Biochemist: The target is phosphoribosylanthranilate isomerase, or possibly one domain of it, and the binder is a nanobody.

Target: MNIDVFGVDRPVVGMVHLAPLPGSPRFAGNRDLIHNRAVHDAEALEAGGVDGVVVENFGDAPFYPDDVPKHVVAEMTTAVSAVADAVDLPVGVNVLRNDAEAALSVAAATGAAFVRVNVHTGARVTDQGVVEGRAQETMRLRERLDADVRVLADVDVKHSAPLGGEGFDPEVVAETVERGLADGVVVSGTGTGHAVDTDRLAAVARRSADLDVETPVFVGSGVTTETVADLLDVADGAIVGTALKRGGRTTYPVDEDRVADLVAAARRDD

Starting nanobody: DVQLQESGGGLVQAGGSLRLSCAASGSKFGFHAMGWWRQAPGKEREFVARIYKDGATELADSVKGRFTISIDSAENTLALQMNRLKPEDTAVYYCFAVKNRAYWGQGTQVTVSS

Here is the predicted structure of the unmutated complex.
Amino acid sequence: MNIDVFGVDRPVVGMVHLAPLPGSPRFAGNRDLIHNRAVHDAEALEAGGVDGVVVENFGDAPFYPDDVPKHVVAEMTTAVSAVADAVDLPVGVNVLRNDAEAALSVAAATGAAFVRVNVHTGARVTDQGVVEGRAQETMRLRERLDADVRVLADVDVKHSAPLGGEGFDPEVVAETVERGLADGVVVSGTGTGHAVDTDRLAAVARRSADLDVETPVFVGSGVTTETVADLLDVADGAIVGTALKRGGRTTYPVDEDRVADLVAAARRDD
Amino acid sequence: DVQLQESGGGLVQAGGSLRLSCAASGSKFGFHAMGWWRQAPGKEREFVARIYKDGATELADSVKGRFTISIDSAENTLALQMNRLKPEDTAVYYCFAVKNRAYWGQGTQVTVSS
Repeated sequence: MNIDVFGVDRPVVGMVHLAPLPGSPRFAGNRDLIHNRAVHDAEALEAGGVDGVVVENFGDAPFYPDDVPKHVVAEMTTAVSAVADAVDLPVGVNVLRNDAEAALSVAAATGAAFVRVNVHTGARVTDQGVVEGRAQETMRLRERLDADVRVLADVDVKHSAPLGGEGFDPEVVAETVERGLADGVVVSGTGTGHAVDTDRLAAVARRSADLDVETPVFVGSGVTTETVADLLDVADGAIVGTALKRGGRTTYPVDEDRVADLVAAARRDD
Repeated sequence: DVQLQESGGGLVQAGGSLRLSCAASGSKFGFHAMGWWRQAPGKEREFVARIYKDGATELADSVKGRFTISIDSAENTLALQMNRLKPEDTAVYYCFAVKNRAYWGQGTQVTVSS
């Protein structure tokens, strides 16, 4: 069920990192730029051969810890709708830092197929302070909207640490899936563009394999053309951002040739 | 609204062949990918084959060399030619098509007897 959003094994999913939205400190004053860059990036990702895209308000630092203002929801809806109209790919939504209600609402209104949630269950200490999972609300909202939207939940989200614990415990996978009802999990490194700890990825994959419900494991940061094949030997899919951007810089436009190179590397058999 | 209709399933002896078809309606042809998954009794759904918009194909290792996937874009249909069938190929075969999301058919039964 969960991986069926993309229709394929080991999907490669590209990030559309939105330019700063109106109201953010870094907003450049040009709403048309936001849409034009989002559409350009989505089209370059499609042309390079990805299996889906995620639209994210990356440019809105410093992020709200949970609820974003209504005007952010409105801007995200128009941007996601523009992307969905521009490509023939599954589209996902992430509303940073952790506004799963906004993400689901945008996805339902635009026909997006999935959302990414940074903290689905439990609580973490982040650069926005304490961020709490709201799985009980997220999953009830999905039911209330009758939304055919999958939830991909980070289990050790970048830029965070567990509240009240030491180190990583792969049992968080069971909490996220069995108690939180997430459709899949995402494993990331410590920061944007940072490589994932391969021992951690393997531990998550092993724990997921022991669940009664098929639970795809995505790698969510630090994927490059050089690493993607090895990561996909362990993970069920990859979410790729920085490596697909011109010069390898997260805020730069998507580079179609970099996308094609990474996708080709991901599809090679070992 | 995209609707997918499978046909061509049935009972066949081991070593035989079947051709599954999948007709898509409710949308212009232009899917990112179309393909097949299958589900044997008591097992999880398993990828079989896909074909991308640009004509590139991908087949599961278990069917490589035996199955062929193709599209007739003029008739908006997908086909799976299944040769040298084995009892292990017994499953319900589901057509899928990907556009803004994956759409699924209701499935067609393939039974391979020894």

Where is the site?

Structural biologist: Mostly on loops, including target D4 to D9, D51, D88 to P90 and the C-terminal tail. Numbering is sequential along each chain, not by antibody convention. All structures and outcomes here are model predictions, plausible but untested.

Biochemist: What do binder substitutions H32Y and Y52K do?

Structural biologist: In CDR1, H32 rests on target L89; in CDR2, Y52 hydrogen-bonds to target D51 and R267. The pair is predicted to improve binding and becomes the reference, our running best. Y32 adds contacts with target D88 and the V50 backbone, perhaps outweighing the placement of K52 beside positively charged R267.

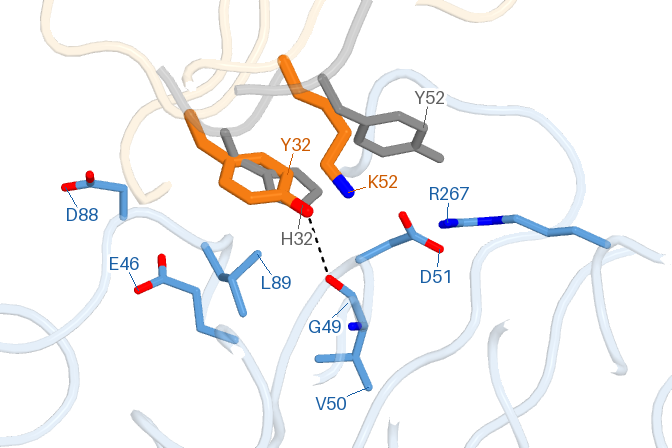
H32Y and Y52K near target V50, D51, D88, L89 and R267, with old side chains gray, new ones orange and target residues blue. The close-ups each come from a single predicted structure, whose polar contacts are dashed; the text counts only contacts that most of the models share.

Biochemist: And E58Q, in CDR2?

Structural biologist: E58 forms a salt bridge with target R267. The calculation favors the substitution, so it joins the reference. Q58 only grazes the target, while binder Y32 gains contact with target E46. The contacts don't clearly explain the gain.

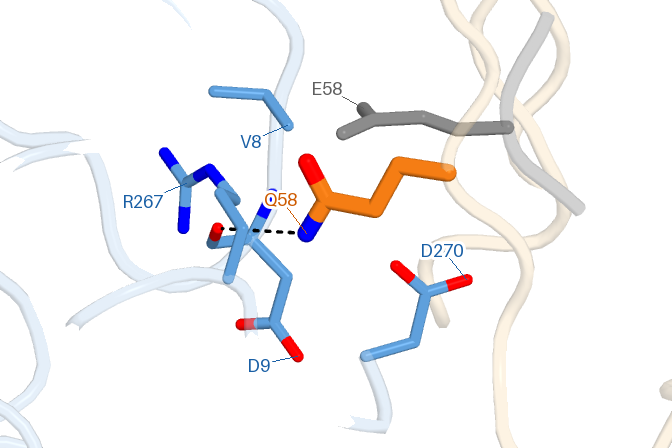
E58Q with target V8, D9, R267 and D270.

Biochemist: What about V98A with R101N, in CDR3?

Structural biologist: V98 sits against target P90. R101 pairs with target D148 and hydrogen-bonds to the backbone of G111, A112 and D148. This candidate is expected to be a much weaker binder and is dropped. A98 leaves P90, and N101 holds only D148, without a salt bridge. Both shorter side chains probably lack reach.

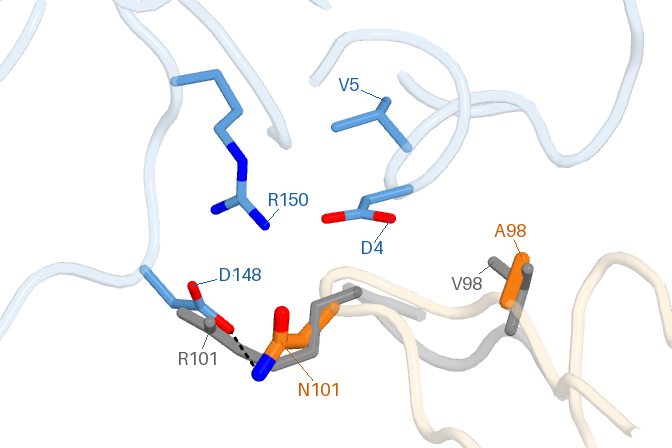
V98A and R101N near target D4, V5 and D148, with the old binder laid onto the new pose.

Biochemist: How does R50P fare?

Structural biologist: R50, in CDR2, lies on target V8 and pairs with D51. Proline is strongly disfavored by the calculation, so arginine stays. P50 makes almost no contact, although binder K52 takes over the D51 bridge. Lost packing or a strained backbone may be responsible.

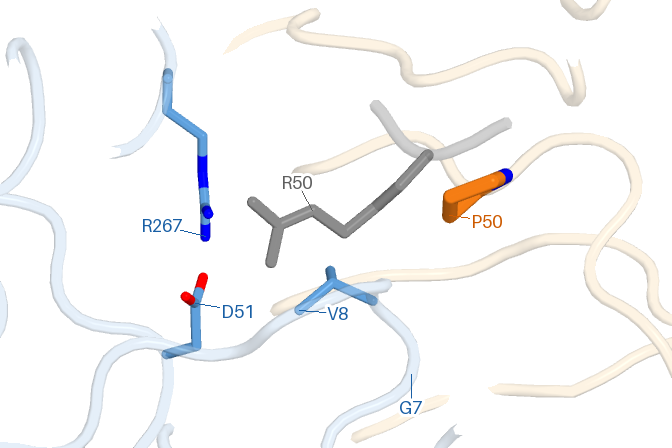
R50P with target G7, V8, D51 and R267.

Biochemist: And R101P?

Structural biologist: R101 has that network around target D148. The substitution is predicted to impair binding severely and is discarded. No reliable pose emerges, but proline offers neither charge nor hydrogen-bond donors, which suggests the network matters.

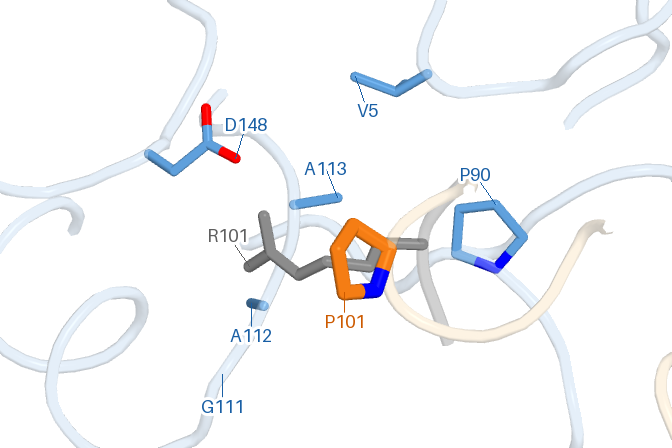
R101P with target G111, A112, A113 and D148.

Biochemist: What happens with Y32K and R50H?

Structural biologist: Y32 touches target E46, V50, D88 and L89, and R50 touches V8 and D51. The calculation heavily disfavors this candidate, leaving the reference unchanged. Its placement is uncertain; losing the ring or the arginine could each be costly.

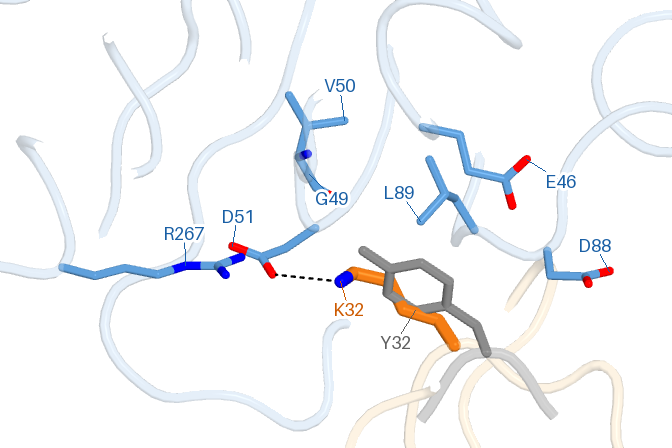
Y32K with target E46, V50, D51, D88 and L89.

Biochemist: F96H with A102D?

Structural biologist: In CDR3, F96 covers target G7, and A102 bonds backbone to backbone with target V5. A far weaker binder is expected, so neither is kept. Without a dependable pose I can only infer that polar groups suit this largely nonpolar stretch poorly.

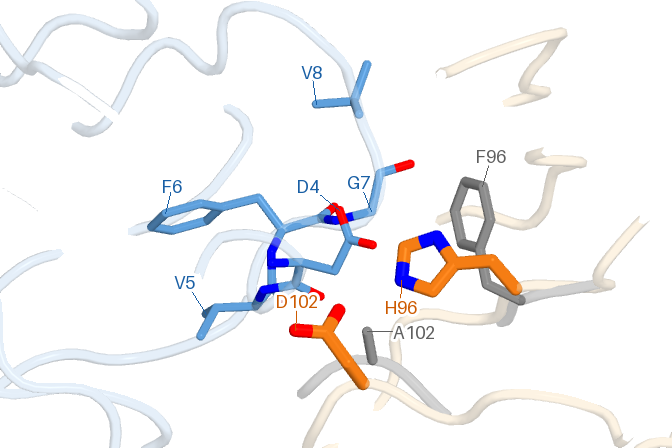
F96H and A102D near target D4 to V8, with the variant laid onto the earlier design's pose.

Biochemist: And V98I with A102Y?

Structural biologist: V98 meets target P90, and A102 pairs with V5. These are predicted to impair binding greatly and are set aside. The model cannot settle on a pose. Extra bulk might obstruct the close backbone pairing.

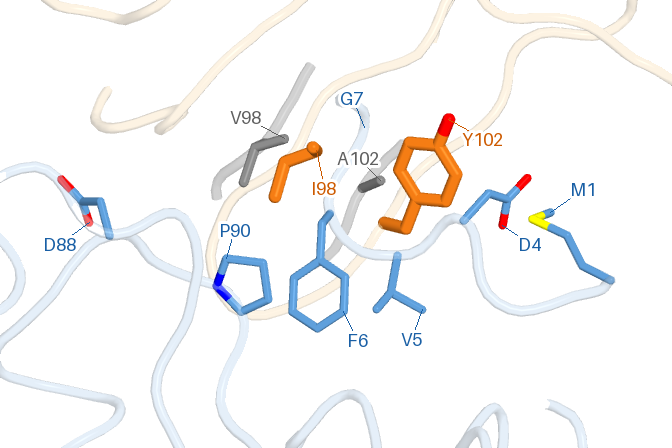
V98I and A102Y with target D4, V5, F6 and P90.

Biochemist: What of G30S and V98Y?

Structural biologist: G30, in CDR1, just brushes target D88, while V98 has its P90 contact. The pair is strongly disfavored by the calculation, and the reference stands. Again there is no trustworthy pose. Tyrosine may be too large, though the serine could contribute.

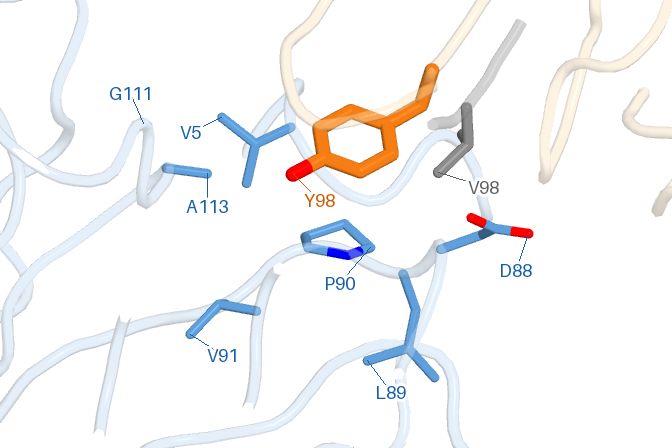
V98Y with target V5, L89, P90 and V91.

Biochemist: How about Y32H and K52H?

Structural biologist: Y32 lies against target E46, D88 and L89 and bonds to V50; K52 hardly reaches target G49. This candidate is expected to be a much stronger binder and becomes the reference. H32 keeps the V50 bond and adds one to D51, H52 hydrogen-bonds to R267, and binder R50 switches from D51 to D9. Compact rings that can donate or accept hydrogen bonds plausibly suit these oppositely charged neighbors.

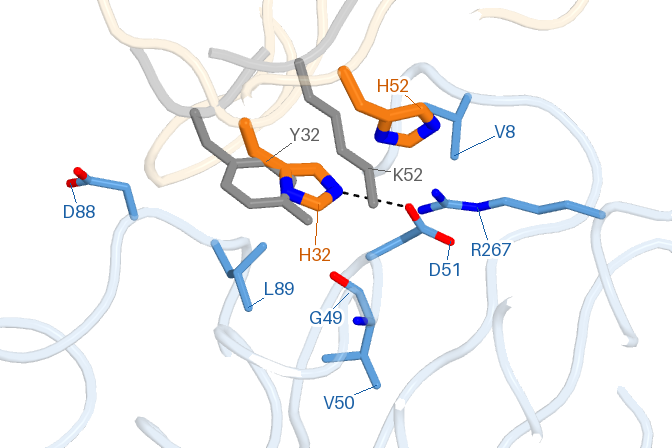
Y32H and K52H with target V50, D51, L89 and R267.

Biochemist: And H32Y with Q58N?

Structural biologist: H32 bonds to target V50 and D51, and Q58 now bonds to target D269. The pair is predicted to impair binding sharply and is not retained. Y32 gives up D51, the shorter N58 finds no lasting partner, and binder R50 returns from D9 to D51. Either lost bond may matter; tyrosine's earlier success came with different neighbors.

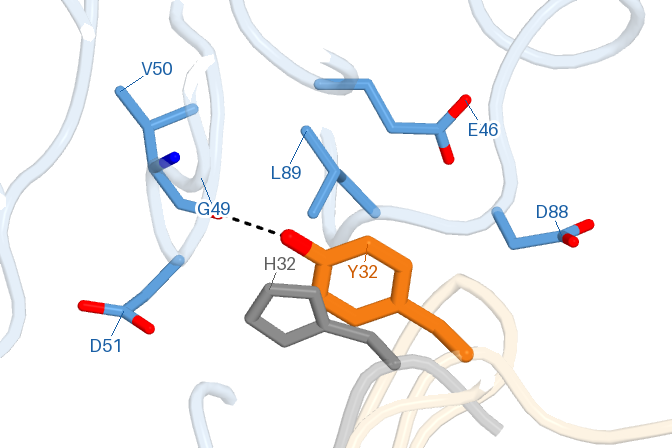
H32Y with target E46, V50, D51, D88 and L89.

Biochemist: What do A33V and V98S do?

Structural biologist: A33, in CDR1, skims target V8, and V98 rests on P90. The calculation disfavors them by a wide margin, so both are dropped. V33 packs against V8 and S98 bonds to the target F6 backbone, but the P90 contact disappears and binder H32 loses D51. The new contacts apparently fail to compensate.

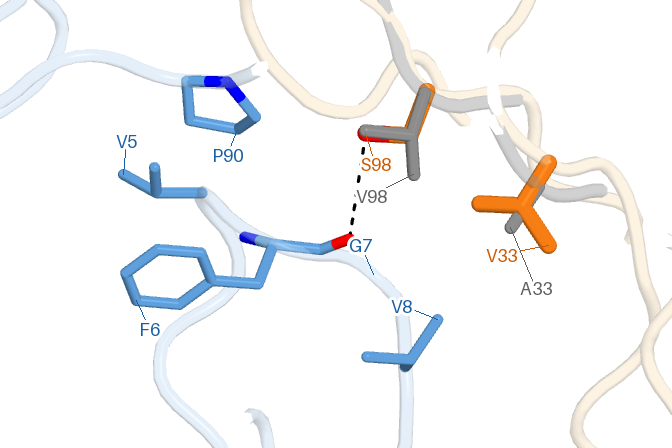
A33V and V98S with target F6, V8 and P90.

Biochemist: And H52Y with K99R?

Structural biologist: H52 bonds to target R267; K99, in CDR3, touches target D88 and pairs with the L89 backbone. A stronger binder is expected, and both enter the reference. R99 keeps the same contacts, while Y52 spans target V8, D51 and R267, bonding to D51. Binder R50 trades D9 for D269, D54 pairs with R267, and T57 bonds to D270. A firmer hold on the target's tail may explain the gain.

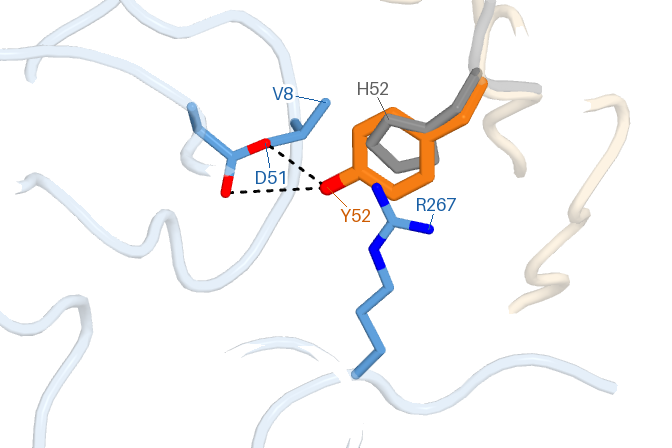
H52Y with target V8, D51 and R267.

Biochemist: What about D54N with A56L, in CDR2?

Structural biologist: D54 has that salt bridge to target R267, and A56 lightly touches R267 and D269. They are predicted to impair binding substantially and are rejected. Neither new residue holds the target, and the links to D269 and D270 vanish. Lost charge or added bulk could dislodge the tail.

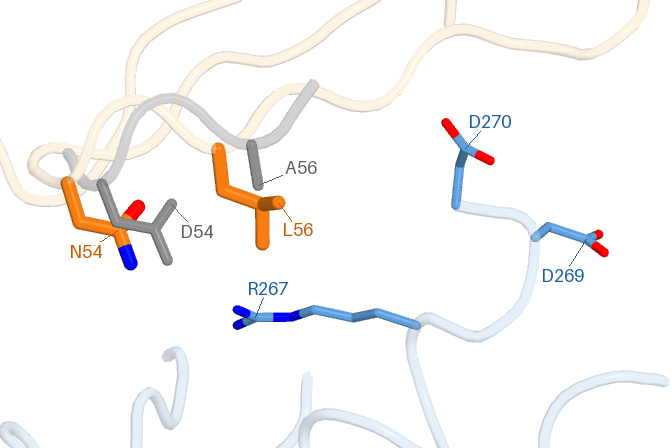
D54N and A56L with target R267, D269 and D270.

Biochemist: Which design is best overall?

Structural biologist: The reference formed by H52Y and K99R, expected to be a far stronger binder than the start. Positions 32 and 52 have reverted, so only E58Q and K99R distinguish it.

Final nanobody: DVQLQESGGGLVQAGGSLRLSCAASGSKFGFHAMGWWRQAPGKEREFVARIYKDGATQLADSVKGRFTISIDSAENTLALQMNRLKPEDTAVYYCFAVRNRAYWGQGTQVTVSS

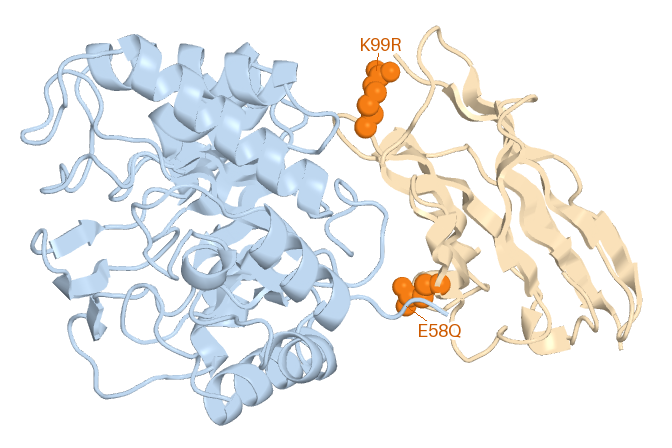
The whole final complex, target pale blue and binder pale orange, with side chains that differ from the start as orange spheres.

Biochemist: So what does this target want?

Structural biologist: The predictions favor binder arginines at 101, for target D148 and nearby backbone, and at 50, for V8 and an aspartate. Along target V5 to V8 and P90, they favor nonpolar F96, V98 and a small A102. Around target D51, they favor hydrogen-bonding rings, H32 and Y52, with D54 facing R267, neutral Q58 near the tail and R99 beside D88. Avoid proline at 50 or 101, and be wary of resizing 98 or adding bulk or charge at 102. Most substitutions come in pairs, so only those at 50, 58 and 101 have support in isolation.